Substitutions in a minibinder against a maltose/galactoside acetyltransferase domain

The target is a maltose/galactoside acetyltransferase domain-containing protein from Bacteroidales.

Target sequence: MRKIIRGVYLLVYYIVAFNLPSSTIPLVGRIAGKFRTFLCRKLFHSFGDNSSIQKRVYIGSGSNISIGNGSNLGINFRVHNSYLVVGNYVMMGPDILVMGGGHVFSSLDRPICRQGDIGKTNLVISDDVWIGARVTILGKVNTIGKGAIIAAGSVVTKTVPDYAIVGGNPAKIIRFRK

Starting minibinder: MRERILELAKNPEFREDAKRMLKKWDELVAEGGRTDQEIVADILNKEDFPDEFMNAVVKLLKED

In silico complex, binder last:
């Protein structure tokens, strides 16, 4: 019963809410954003106050996502094969990708596609993080630290310390905030 | 800063990580031309450390 109701919310989310206008468009976008928020509040593990889900956010089943207060998931945000915790006051640009999981490839005597998955990974995006457009976060990354800034276009391959400004592919610490 | 990292080595959980960082620290100081933040950034860019240790070191940078 609960799984069926959840399935209906997911269908409505992906068929209807997913493509509704961006929350940045006056009136129509605000209504669309409220509808996406309503559905995601049912689908997410937890959903704080004043957080927004932008157009075309891919959430998988949504059950492994938690989002705090005052945060957004940006336009075209995608999370795959990861438990995701987004903290408070997280700001995201468009086209951010979290690629969790992975494939076993340790055997040379079978194709990689026949060696199985490593299962879901875990990512915590801590409070007051700013993630620029087109950032990719790989599955072995466990934490984006409090107050970190990730420059647009970066590929994050390891944990980002608190208050670090990182950039590049692979992302490197450029400096720390003061 | 070096002395503050050495204090972290007194915690058994950080001992090996702090020793490894101090060795790299001394190498970078010998090269010259870097601030403490730049040394920490360079070390953390090139070496893997446990999250708790990295955050402890970053906390030391902010304490002054």
């Amino acid at each position: 019963m609960r799984k069926i109701i959840r399935g209906v919310y997911l269908l409505v989310y992906y068929i209807v809410a997913f493509n509704l206008p961006s929350s940045t468009i006056p009136l129509v976008g605000r209504i669309a954003g409220k509808f996406r928020t309503f559905l995601c509040r049912k689908l997410f593990h937890s959903f704080g106050d004043n957080s927004s889900i932008q157009k075309r956010v891919y959430i998988g089943s949504g059950s492994n996502i938690s989002i705090g207060n005052g945060s957004n998931l940006g336009i075209n945000f995608r999370v795959h094969n990861s438990y995701l915790v987004v903290g408070n006051y997280v700001m995201m640009g468009p086209d951010i990708l979290v690629m969790g999981g992975g494939h076993v490839f340790s055997s040379l005597d079978r194709p990689i596609c026949r060696q199985g998955d490593i299962g879901k990974t875990n990512l915590v995006i801590s409070d007051d993080v700013w993630i620029g457009a087109r950032v990719t976060i790989l599955g072995k990354v466990n934490t984006i630290g409090k107050g970190a800034i990730i420059a647009a276009g970066s590929v994050v391959t390891k944990t980002v310390p608190d208050y670090a400004i990182v950039g590049g592919n692979p992302a490197k610490i450029i400096r720390f905030r003061k | 800063m070096r002395e503050r990292i050495l204090e972290l080595a007194k915690n058994p959980e950080f001992r090996e990580d702090a020793k490894r960082m101090l060795k790299k620290w001394d190498e970078l100081v010998a090269e010259g031309g870097r601030t403490d933040q730049e040394i920490v950034a360079d070390i953390l860019n090139k070496e893997d450390f446990p999250d708790e240790f990295m955050n402890a070191v970053v906390k030391l940078l902010k304490e002054d």

All structures and binding effects described here are computed estimates, which only experiments could confirm.

(1) The mutant Q37R, K46A, L61H ranks lower than the starting design, which is the current lead. In the lead, binder Gln37 (helix 3) and Leu61 (helix 4) both rest against the target's Phe176, while binder Lys46 has no lasting contact. The mutant cannot be placed reliably. Polar histidine may suit the phenyl ring less well than leucine does, though the substitutions cannot be judged separately.

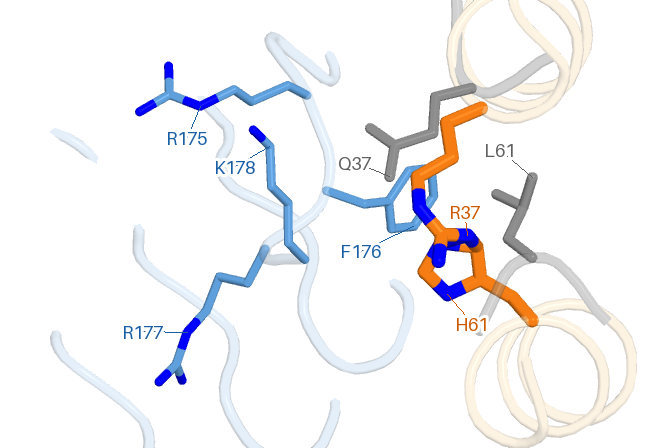
Q37R and L61H near target Phe176 and Lys178, with old side chains in gray, new ones in orange and target residues in blue. Here and below, any dashes link polar atoms that lie close in one sampled model; the text counts only contacts that most of the models share.

(2) For K46F, N55R, L61F, the predicted effect is negative. Binder Asn55, on helix 4, only grazes target Pro161 and Asp162 in the lead. Arginine might pair with that aspartate, and phenylalanine at 61 might stack with target Phe176, but no dependable binding mode emerges to support either idea.

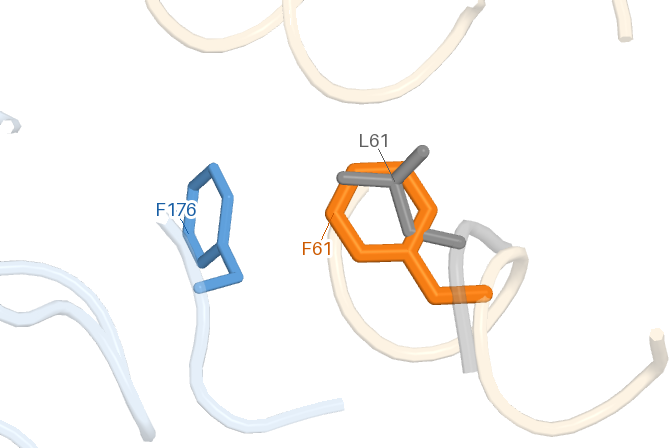
L61F beside target Phe176.

(3) Combining Q37K, A41S and D48N gives a mutant inferior by the score. The lead sets binder Ala41 against target Ile173, and Asp48, in the loop after helix 3, forms a salt bridge with target Lys158. The mutant's placement is uncertain. A hydroxyl facing a hydrocarbon side chain and the loss of a charge pair are both possible costs.

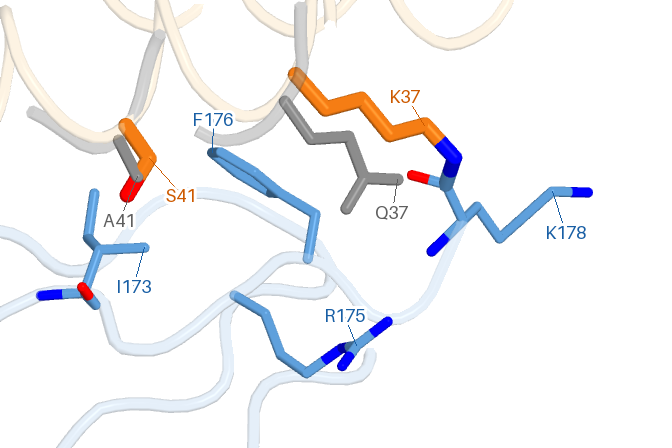
Q37K and A41S with target Ile173, Phe176 and Lys178.

(4) The mutant N45D, E47M, N55Y ranks far lower. In the lead, binder Asn45 (helix 3) lies against target Lys172 and Ile173 and hydrogen-bonds to the Ile173 backbone; binder Glu47 and Asn55 touch the target only lightly. Aspartate keeps the shape of asparagine but lacks its hydrogen-bond donor, which may matter beside an exposed strand. With no reliable model of the complex, this remains an inference.

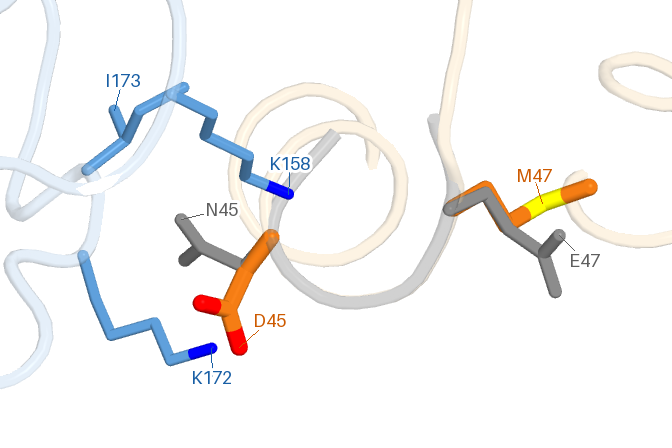
N45D and E47M, laid onto the earlier design's pose, with target Lys158, Lys172 and Ile173.

(5) With D51E, N55E and K62R, all on helix 4, the predicted effect is neutral. Like the aspartate it replaces, binder Glu51 hydrogen-bonds to target Thr159, and it also reaches Thr143. Binder Arg62 leans on target Tyr163 as lysine did, while Glu55 brings a negative charge close to target Asp162. The added bond and the repulsion may cancel. The starting design remains the lead.

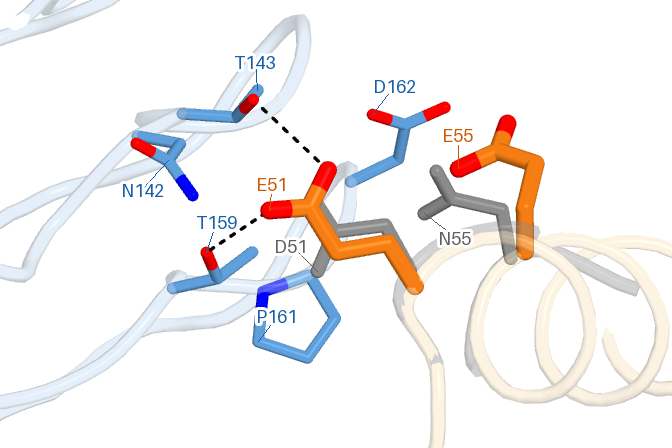
D51E and N55E with target Thr143, Thr159 and Asp162.

(6) The score finds Q37N, M54I, L61I inferior. Binder Met54, on helix 4, covers target Thr159 and Pro161 in the lead, and the other substituted positions flank target Phe176. No convincing arrangement is found for the mutant. Asparagine is shorter than glutamine, and isoleucine branches close to the backbone, so reach and shape may suffer even though polarity hardly changes.

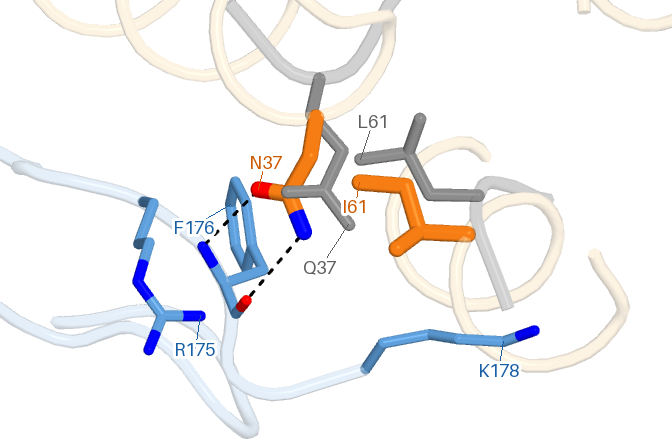
Q37N and L61I around target Phe176.

(7) A41L, K46Y and L61Y together rank lower. Larger side chains replace the binder alanine against target Ile173 and the binder leucine against target Phe176. Crowding is a plausible cost, but the mutant's position is too uncertain to show it.

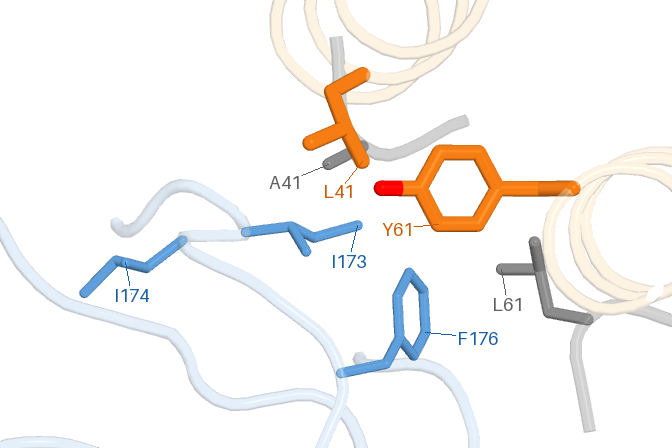
A41L and L61Y with target Ile173 and Phe176.

(8) For Q37K, L44Y, K62N, the predicted effect is positive, and this mutant becomes the current lead. Binder Leu44, on helix 3, touched target Ile173 and bonded to Lys158 through its own backbone. Tyr44 keeps both interactions, lies along Lys158, and adds hydrogen bonds to the backbone of target Lys158 and Thr159. A nonpolar ring with a polar tip seems well suited to this mixed surface. Binder Lys37 stays against target Phe176 and bonds to the Lys178 backbone, while Asn62 leaves target Tyr163 to bond to the Asp162 backbone.

The binder also shifts. Its Asp51 moves from a hydrogen bond with target Thr159 to contact with Lys140, and its Asn55 and Val58 now engage Thr159. Binder Val40 loses target Phe176, and the Asp48 salt bridge disappears. The credit belongs to the combination, especially as Q37K was also part of the lower-ranking third mutant.

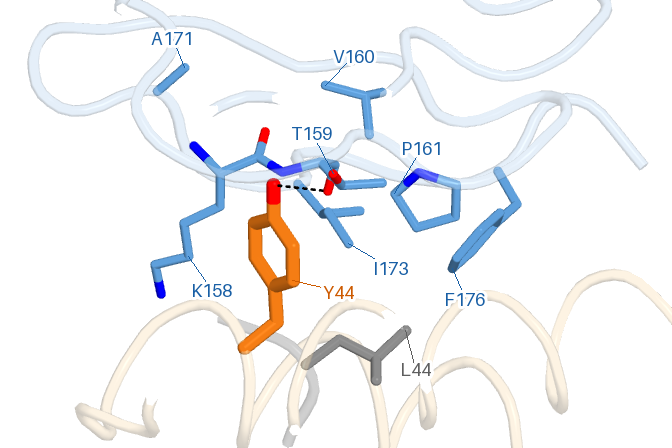
L44Y with target Lys158, Thr159 and Ile173.

(9) The mutant Y44M, N62H ranks lower than the current lead. Binder Met44 still touches target Ile173 but has no hydroxyl to bond with the backbone of Lys158 and Thr159. Binder His62 gives up the bond to target Asp162 and rests on Tyr163 and Lys178. The binder shifts, regaining its Val40 contact and Asp48 salt bridge but losing the Asn55 and Val58 contacts with target Thr159. This partial return to the starting arrangement suggests that the bonds to the target backbone are worth more than the salt bridge.

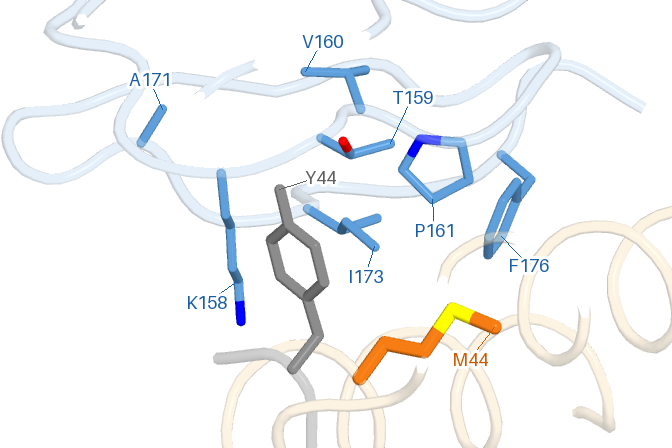
Y44M with target Lys158, Thr159 and Ile173.

(10) N45R, E47L and N62H have a strongly negative predicted effect. The mutant loses the binder asparagines that bond to the backbone of target Ile173 and Asp162, and it has no well-defined position on the target. Arginine at 45 may be too long for the close approach to the strand, and it would bring a positive charge toward target Lys172.

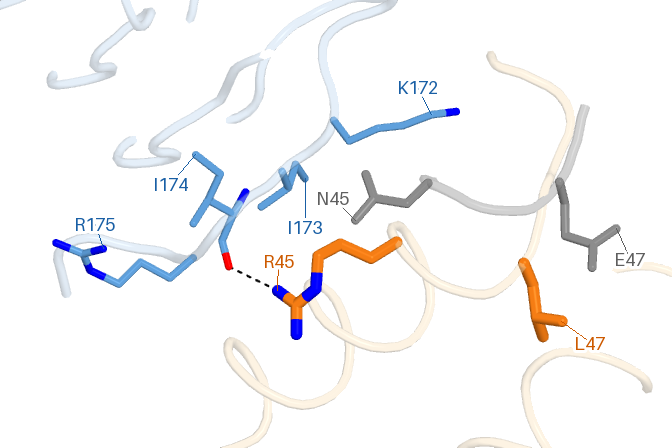
N45R and E47L near target Lys172 and Ile173.

(11) The mutant K37P, E47R, L61I is far inferior by the score. Proline removes the binder lysine that meets target Phe176 and Lys178, and it may distort helix 3. Arginine reverses the charge of a binder loop residue near target Lys158, and isoleucine reshapes the contact that binder Leu61 makes with target Pro161 and Phe176. Any of these could contribute, as the complex cannot be modelled with confidence.

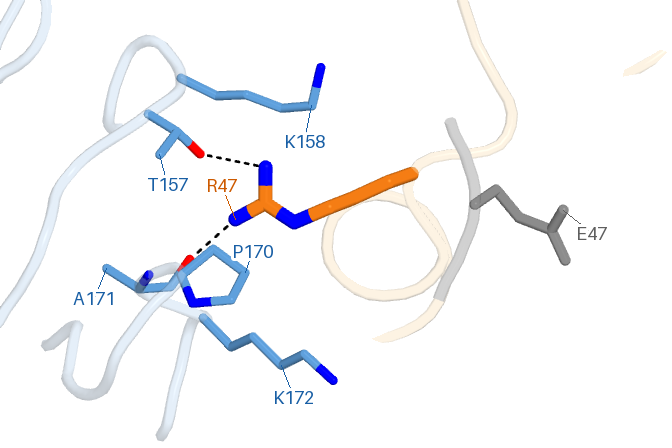
E47R near target Lys158 and Lys172.

(12) V29A with D51T ranks higher and becomes the current lead. Binder position 29, on helix 2, makes no persistent target contact with either residue. Binder Asp51 formed a salt bridge with target Lys140, whereas Thr51 merely brushes Lys140 and Asn142. The contacts do not explain the gain, but the salt bridge appears dispensable.

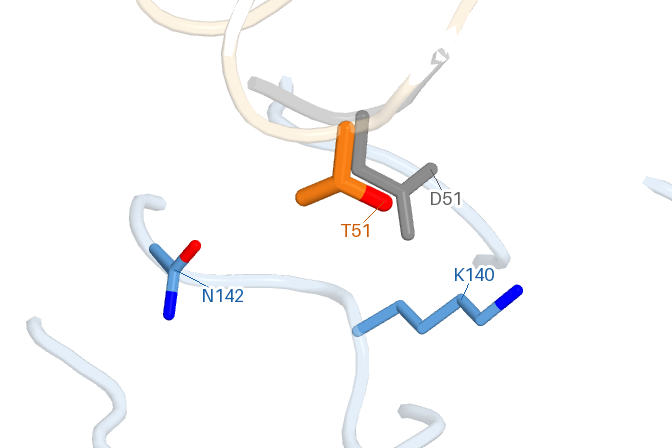
D51T beside target Lys140 and Asn142.

(13) Y44R with N45K ranks far lower. In the current lead, these neighbors on helix 3 bond to the target backbone at Lys158, Thr159 and Ile173. No trustworthy placement is obtained for the mutant. Besides removing the ring and amide, it puts positive charges near target Lys158 and Lys172, where repulsion is likely.

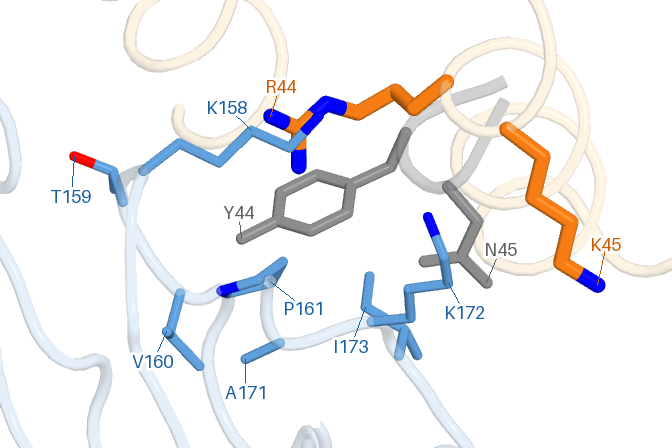
Y44R and N45K, laid onto the earlier design's pose, with target Lys158, Thr159, Lys172 and Ile173.

(14) For Y44E with N45W, the predicted effect is strongly negative. The same binder tyrosine and asparagine are lost, and the binding mode is again unresolved. Glutamate could complement the target's lysines and tryptophan is uncharged, so repulsion alone cannot account for the results at these positions. The particular shapes and hydrogen bonds of the original pair are a likelier explanation.

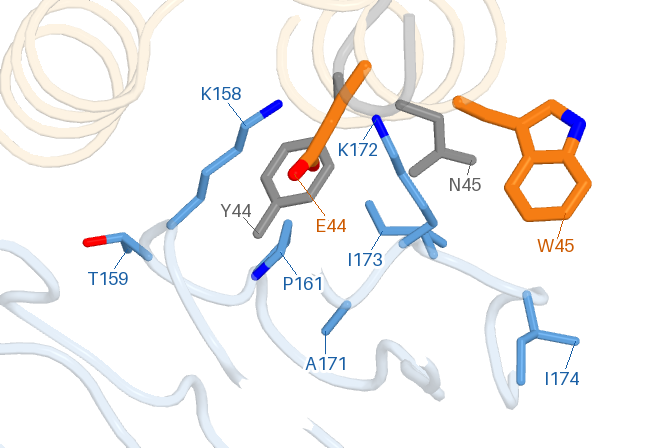
Y44E and N45W with target Lys158, Thr159, Lys172 and Ile173.

(15) The mutant R34K, M54L, V58I is superior by the score and becomes the current lead. Binder loop position 34 stays clear of the target. Binder Met54 no longer had a stable contact in the preceding lead, whereas Leu54 rests against target Lys158. Binder Ile58 covers target Thr159 and Pro161 as valine did, with an extra carbon. Closer nonpolar fit along helix 4 probably helps, although no substitution is tested alone.

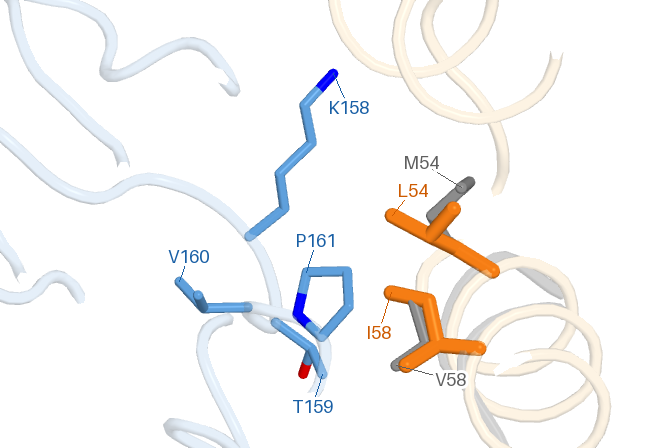
V58I and M54L with target Lys158, Thr159 and Pro161.

The best design overall carries V29A, R34K, Q37K, L44Y, D51T, M54L, V58I and K62N. It ranks far higher than the starting design, and its interface is predicted with confidence.

Final sequence: MRERILELAKNPEFREDAKRMLKKWDELAAEGGKTDKEIVADIYNKEDFPTEFLNAVIKLLNED

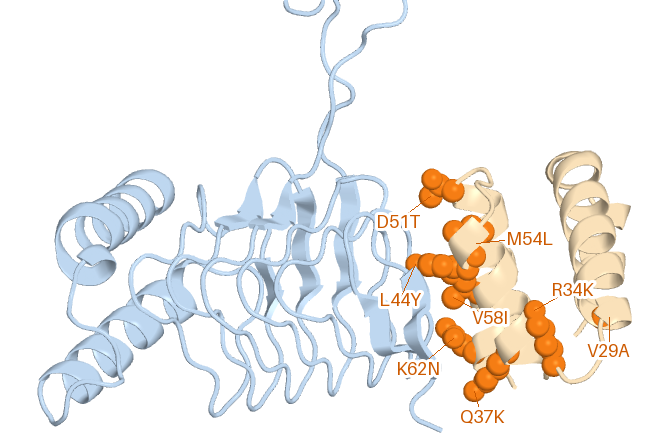
The final complex, with the target in pale blue, the binder in pale orange and the side chains that differ from the start as orange spheres.

The predictions favor a binder that combines hydrogen bonds to the target backbone with closely fitted nonpolar contacts. On helix 3, they favor Tyr44 against the target's Lys158, Thr159 and Ile173, and Asn45 bonded to the Ile173 backbone. A small Ala41 sits against target Ile173, and the long chain of Lys37 lies on Phe176. In the following loop, the backbone of binder Glu47 bonds to target Lys158.

On helix 4, the predictions favor aliphatic side chains: Leu54 against target Lys158, Ile58 over Thr159 and Pro161, and Leu61 against Pro161 and Phe176. Neutral amides supply the polar contacts, with binder Asn55 bonding to target Asn142 and Thr159, and Asn62 to Asp162.

Replacing binder Asn45 or Glu47 is disfavored, since every mutant that does so ranks far lower, and those that replace Ala41, Tyr44 or Leu61 also lose ground. These substitutions always come with others, so their individual costs are uncertain. Proline in helix 3 and like charges near the target's Lys158, Lys172 or Asp162 also appear best avoided, while salt bridges to its Lys140 and Lys158 do not seem necessary for predicted binding.